# Tuning a nanobody against a putative quinol monooxygenase

The starting design is a 122-residue nanobody (VHH) that grips its target through two loops, CDR2 and CDR3. The target is a putative quinol monooxygenase from Acholeplasma, possibly just one domain of it.

Target sequence: MNKFSLFGKFTVQEGKRDSMVEILLEAASSMKNLLECEIYLVNTSKDEPNTVYVYEVWSNENAHQESLTLE

Starting nanobody: QVQLQESGGGLVQAGGSLRLSCAASGTILSKIAVGWYRQAPGKERELVAGIVSNDVTFYADSVKGRFTISRDNAKNTVYLQMNSLKPEDTAVYYCAVNYRLGASFGTNPAYWGQGTQVTVSS

All structures and binding effects described here are computed, not measured. Numbering runs sequentially along each chain rather than following an antibody scheme.

In CDR2, T57 and Y59 make backbone hydrogen bonds with target Q13 and T11, while V52, V56 and F58 gather around target M20. In CDR3, L101 lies against target F10, M20, I23 and L24, and A103 against the target's strands. Binder Y99, R100, A110 and Y111 cover the target's tail, L68 to E71.

Each round mutates the reference, the best design so far, and is judged against it. Mutations are always in the binder.

## Round 1: S104G and F105L

S104 only grazes target L6, H64 and L68, while F105 rests against target F10. With both mutated, predicted binding is essentially unchanged, and the reference stays. G104 remains peripheral, and both L105 and L101 ease away from F10. The original side chains at 104 and 105 therefore seem dispensable.

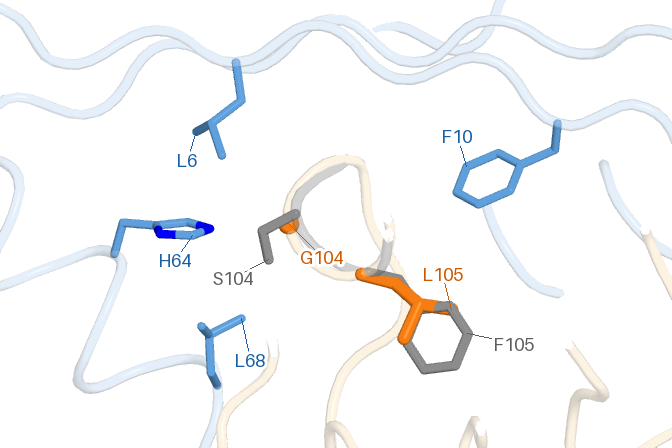
S104G and F105L near target L6, F10, H64 and L68, with old side chains gray, new ones orange and target residues blue. In every panel, a dashed line is a polar contact in that particular model; the description keeps to bonds found in a majority of the models.

## Round 2: V56N and L101V

V56 contacts target V12, K16, S19 and M20, and L101 contacts target F10, M20, I23 and L24. The pair is disfavored by the calculation and dropped. N56 gains a hydrogen bond to S19 but leaves V12 and K16, and the shorter V101 no longer reaches M20 or I23. Binder T57 also loses its bonds to target Q13. The new polar contact probably cannot repay these losses.

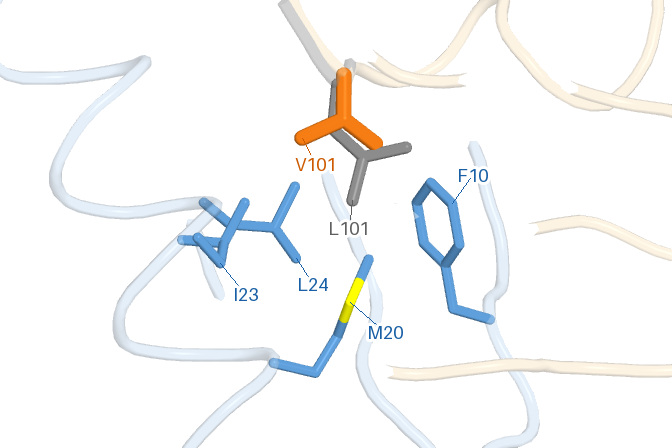
L101V beside target F10, M20, I23 and L24.

## Round 3: A103K and Y111L

A103 nestles against target L6, F7, V54 and E56, its backbone bonded to E56, and Y111 leans on target T69. The modelled interface deteriorates sharply, so the pair is discarded. The variant has no reliable placement on the target. A long, charged lysine may not fit alanine's snug site, though Y111L could contribute.

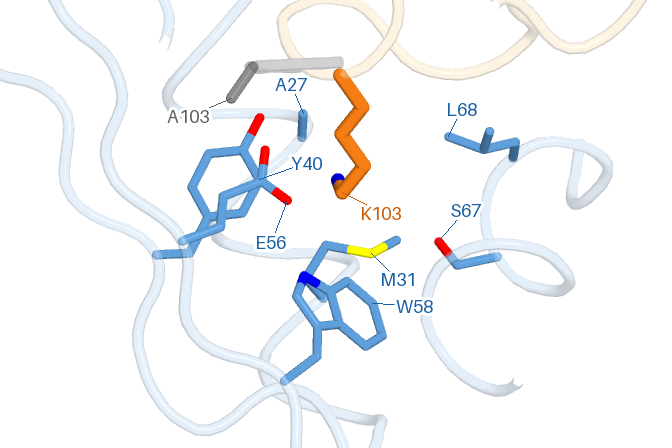
A103K, overlaid on the reference pose, with target A27, M31, Y40, E56, W58, S67 and L68.

## Round 4: N108S and A110D

N108 brushes target Q65 and L68, and A110 sits against L68. This variant is a poorer predicted binder and is set aside. S108 stays marginal, D110 hardly reaches L68, and binder Y99 and Y111 lose target L70 and T69, respectively. A carboxylate beside a leucine plausibly loosens the hold on the tail.

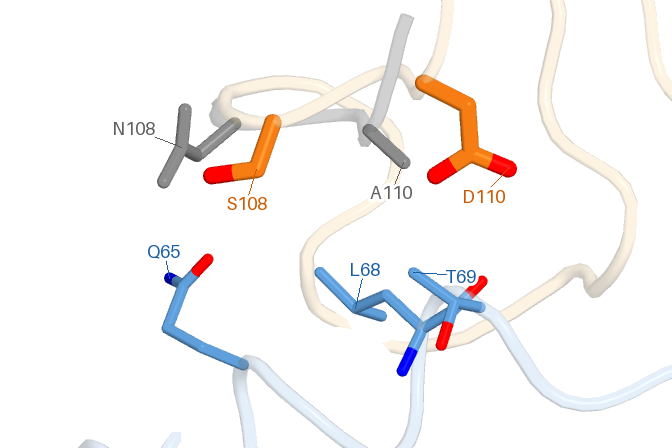
A110D and N108S near target Q65, L68 and T69.

## Round 5: V52L and L101W

V52 touches target M20, and L101 occupies the adjoining hydrophobic patch. Enlarging both reduces predicted binding, and neither is kept. The new residues retain the old partners, and binder N98 and R100 even add contacts, so the contacts do not explain the result. Crowding around M20 is one possibility.

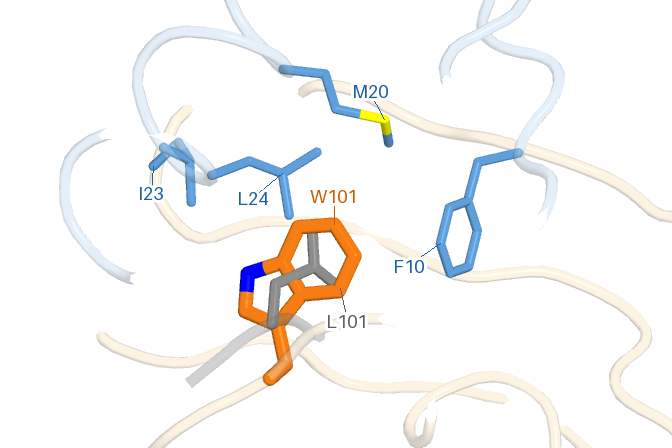
L101W against target F10, M20, I23 and L24.

## Round 6: F58L and S104R

F58 covers target F10, V12 and M20, whereas S104 skims target L6, H64 and L68. The calculation strongly disfavors the pair, leaving the reference in place. No dependable binding arrangement emerges. Either losing the ring or forcing arginine into limited space could be responsible.

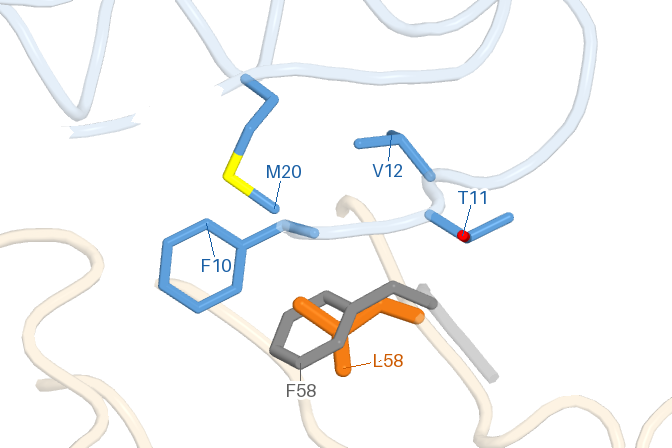
F58L with target F10, T11, V12 and M20.

## Round 7: S53R and G102S

S53 has only slight contact with target I23, as does G102 with target F10, L24, Y40 and E56. Predicted binding is improved, and this variant becomes the reference.

R53 lays its long side chain on I23 and forms a salt bridge with target E26. S102 hydrogen-bonds to target E56 and H64. Binder N54 releases target S19 and I23, while V52 and V56 move onto I23. Both mutations give polar target groups a partner, a likely source of the gain, but their shares cannot be separated.

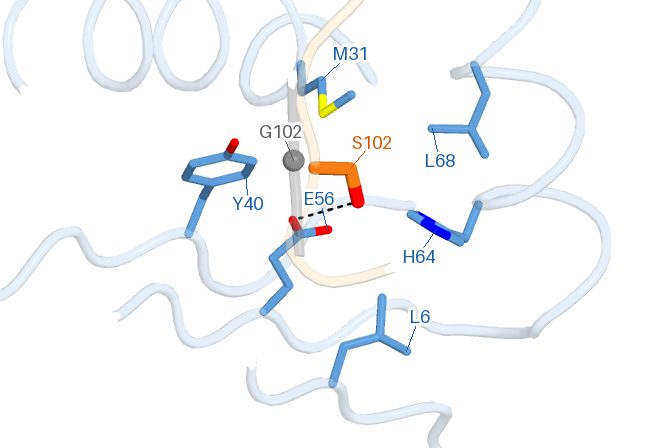
G102S among target L6, M31, Y40, E56, H64 and L68.

## Round 8: S102P and P109D

S102 bonds to target E56 and H64, and P109 just reaches target Q65. The result is a much poorer predicted binder and is not kept. P102 loses those bonds, D109 contributes little, and binder R100 swings from target S30 and L70 toward E56 and S67. Proline restricts the backbone, so adding one and removing another may reshape CDR3.

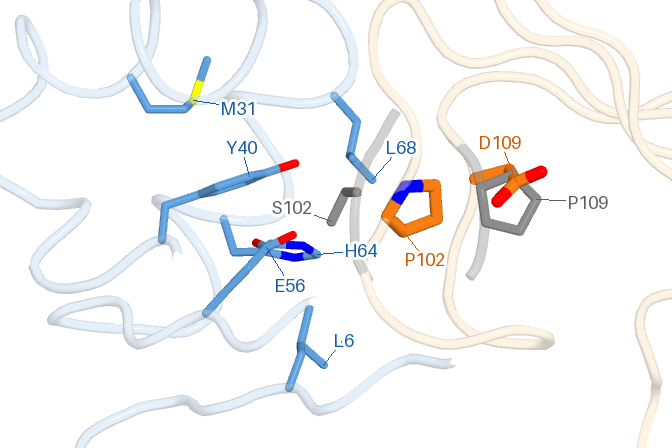
S102P among target L6, M31, Y40, E56, H64 and L68.

## Round 9: D55E

D55 makes glancing contact with target Q13. Lengthening it is disfavored by the calculation, so aspartate stays. E55 hydrogen-bonds to target S19, but binder V56 shifts off target I23, and Y59 loses its backbone bond to target T11. The new contact seems to come at the price of CDR2's alignment.

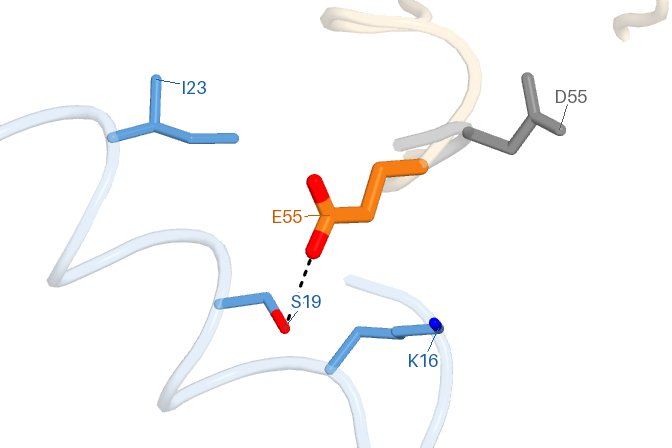
D55E near target K16, S19 and I23.

## Round 10: F58I and S102L

F58 now lies on target F10 and M20, and S102 bonds to target E56 and H64. Predicted binding is about the same, and the reference stands. I58 contacts target F10, T11 and V12, while L102 trades hydrogen bonds for contact with target Y40. New hydrophobic contacts may offset the losses; neither the ring nor the hydroxyl appears indispensable.

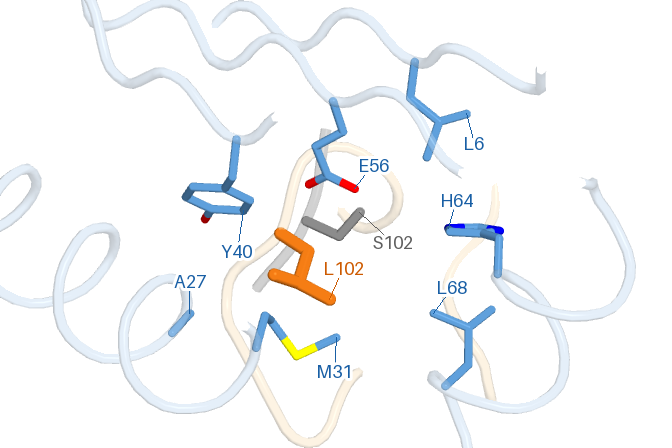
S102L with target L6, A27, M31, Y40, E56, H64 and L68.

## Round 11: L101F

L101 contacts target F10, M20 and L24, with a backbone bond to target Y40. The modelled interface improves, and F101 joins the reference. It keeps the same partners, while framework residue L47 newly reaches F10.

As the only mutation, L101F earns the credit. Phenylalanine probably fills the patch more completely than leucine. The valine and tryptophan variants would fit a preference for this size, though each carried a second mutation.

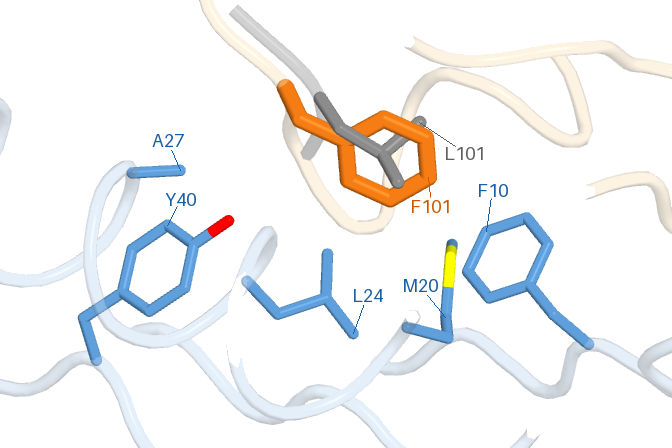
L101F against target F10, M20, L24, A27 and Y40.

## Round 12: I32K

I32, in CDR1, has no lasting contact with the target. Predicted binding is greatly reduced, and isoleucine is retained. K32 makes no lasting contact either, but binder Y99 loses a hydrogen bond to target E71, and R100 alters its bonding to target S30. These shifts hardly explain so large an effect. I32 may support the binding loops from behind.

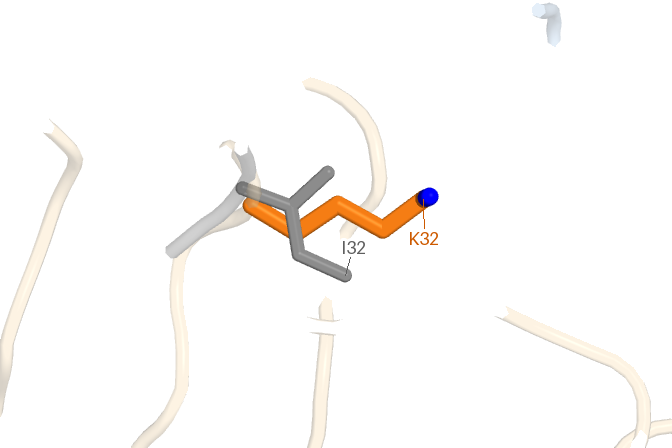
I32K, with no target residue close enough to draw.

## Round 13: V56I and R100H

V56 touches target M20 and I23. R100 lies along target M31 and L70 and bonds to the backbones of target S30, L70 and E71. The variant is a poorer predicted binder and is dropped. H100 loses the bonds to S30 and E71, probably for lack of arginine's reach. I56 moves toward target V12, K16 and S19, and the backbone bond from binder Y59 to target T11 disappears, so either mutation may be costly.

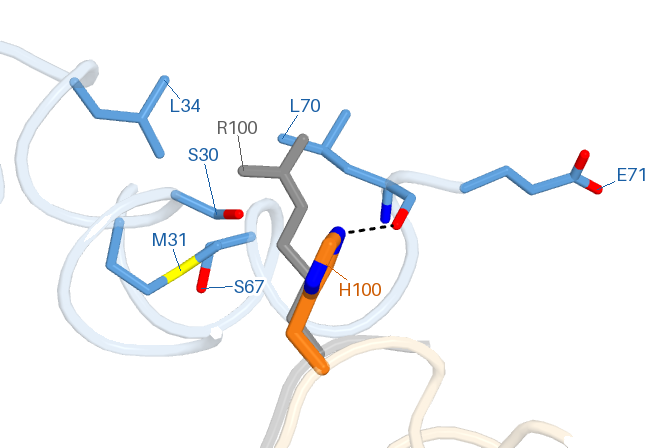
R100H with target S30, M31, L34, S67, L70 and E71.

## Round 14: V52A and G106L

V52 contacts target M20 and I23, while G106 scarcely meets target F10. The modelled interface deteriorates, and the reference is kept. A52 loses M20 and only brushes I23. L106 spreads over target G8, K9 and F10, but binder L47 and F105 lose F10. The leucine may merely replace existing contacts while the alanine leaves a gap.

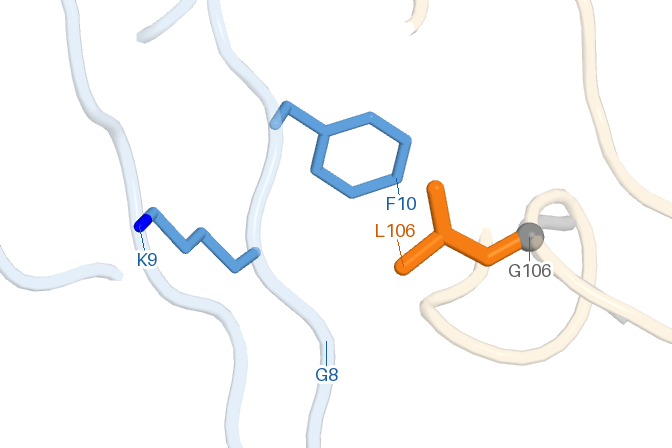
G106L beside target G8, K9 and F10.

## Round 15: N98S and G106L

N98 rests on target L68, and G106 again hovers near target F10. Predicted binding is effectively unchanged, so neither mutation is adopted. S98 largely withdraws from L68, and L106 covers target G8, K9 and F10 as before. G106L is tolerated here, which points to V52A as the likelier liability in round 14.

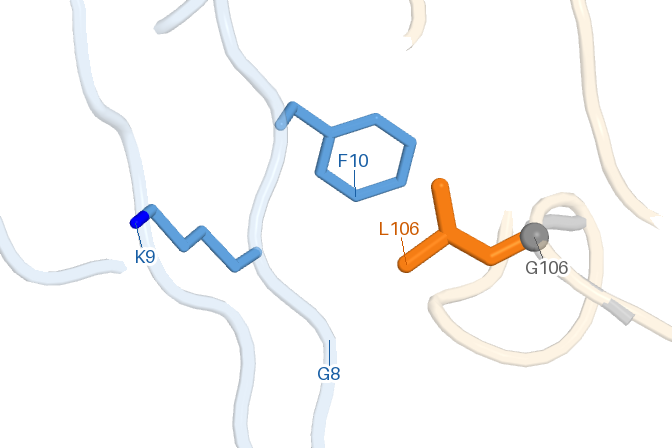
G106L with target G8, K9 and F10.

## Round 16: N98S and Y99R

N98 touches target L68. Y99 lies along target T69, L70 and E71, hydrogen-bonding to E71 and, through its backbone, to L68. The pair is favored by the calculation and becomes the reference. S98 makes little contact, while R99 preserves the hold on L68, T69 and L70 and forms a salt bridge with E71. Since N98S brought no gain alongside G106L, this charge pairing is the likelier cause, although Y99R is never tested alone.

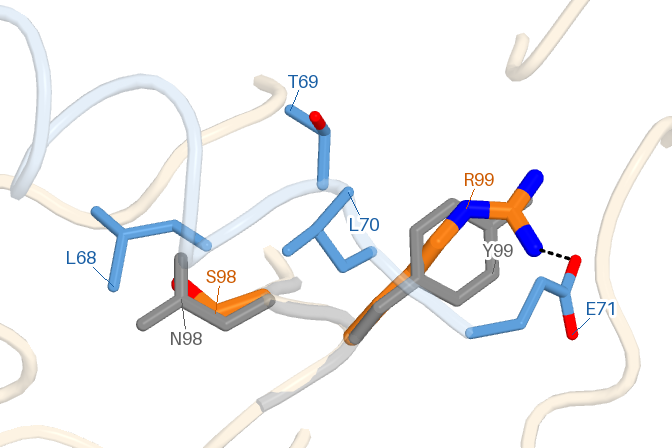
Y99R and N98S near target L68, T69, L70 and E71.

## What the predictions favor

The round 16 design is the best overall, carrying S53R, N98S, Y99R, L101F and G102S. It is a far better predicted binder than the start, with a confidently modelled interface.

Final nanobody: QVQLQESGGGLVQAGGSLRLSCAASGTILSKIAVGWYRQAPGKERELVAGIVRNDVTFYADSVKGRFTISRDNAKNTVYLQMNSLKPEDTAVYYCAVSRRFSASFGTNPAYWGQGTQVTVSS

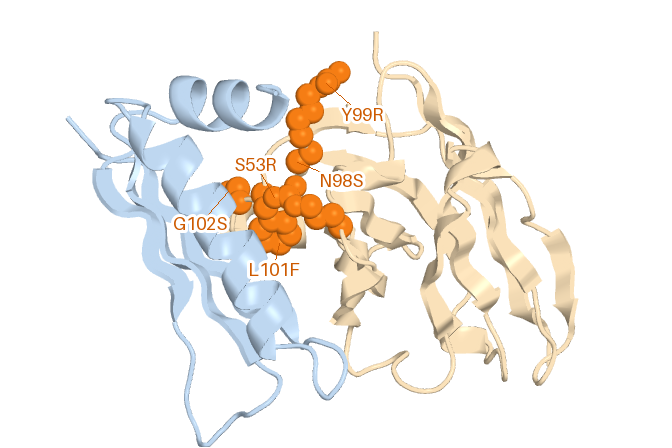
The final complex, with the target pale blue, the binder pale orange and side chains that differ from the start as orange spheres.

The predictions favor a well-filled hydrophobic center on target F10, M20, I23 and L24. That means phenylalanine at binder position 101, valines at 52 and 56, and a hydrophobic residue such as phenylalanine or isoleucine at 58. Around it, they favor arginines at 53 and 99, facing target E26 and E71, and at 100, bonding to the target's backbone. Serine at 102 suits target E56 and H64, though leucine is tolerated alongside F58I. The backbone bonds from binder 57 and 59 to target Q13 and T11 appear worth protecting.

The clearest things to avoid are lysine at binder 32 and glutamate at 55. Evidence from paired mutations also cautions against long, charged side chains at 103 or 104, aspartate at 110, shrinking 52, and moving prolines within CDR3. In these models, an added contact is of little use if it disturbs those already in place.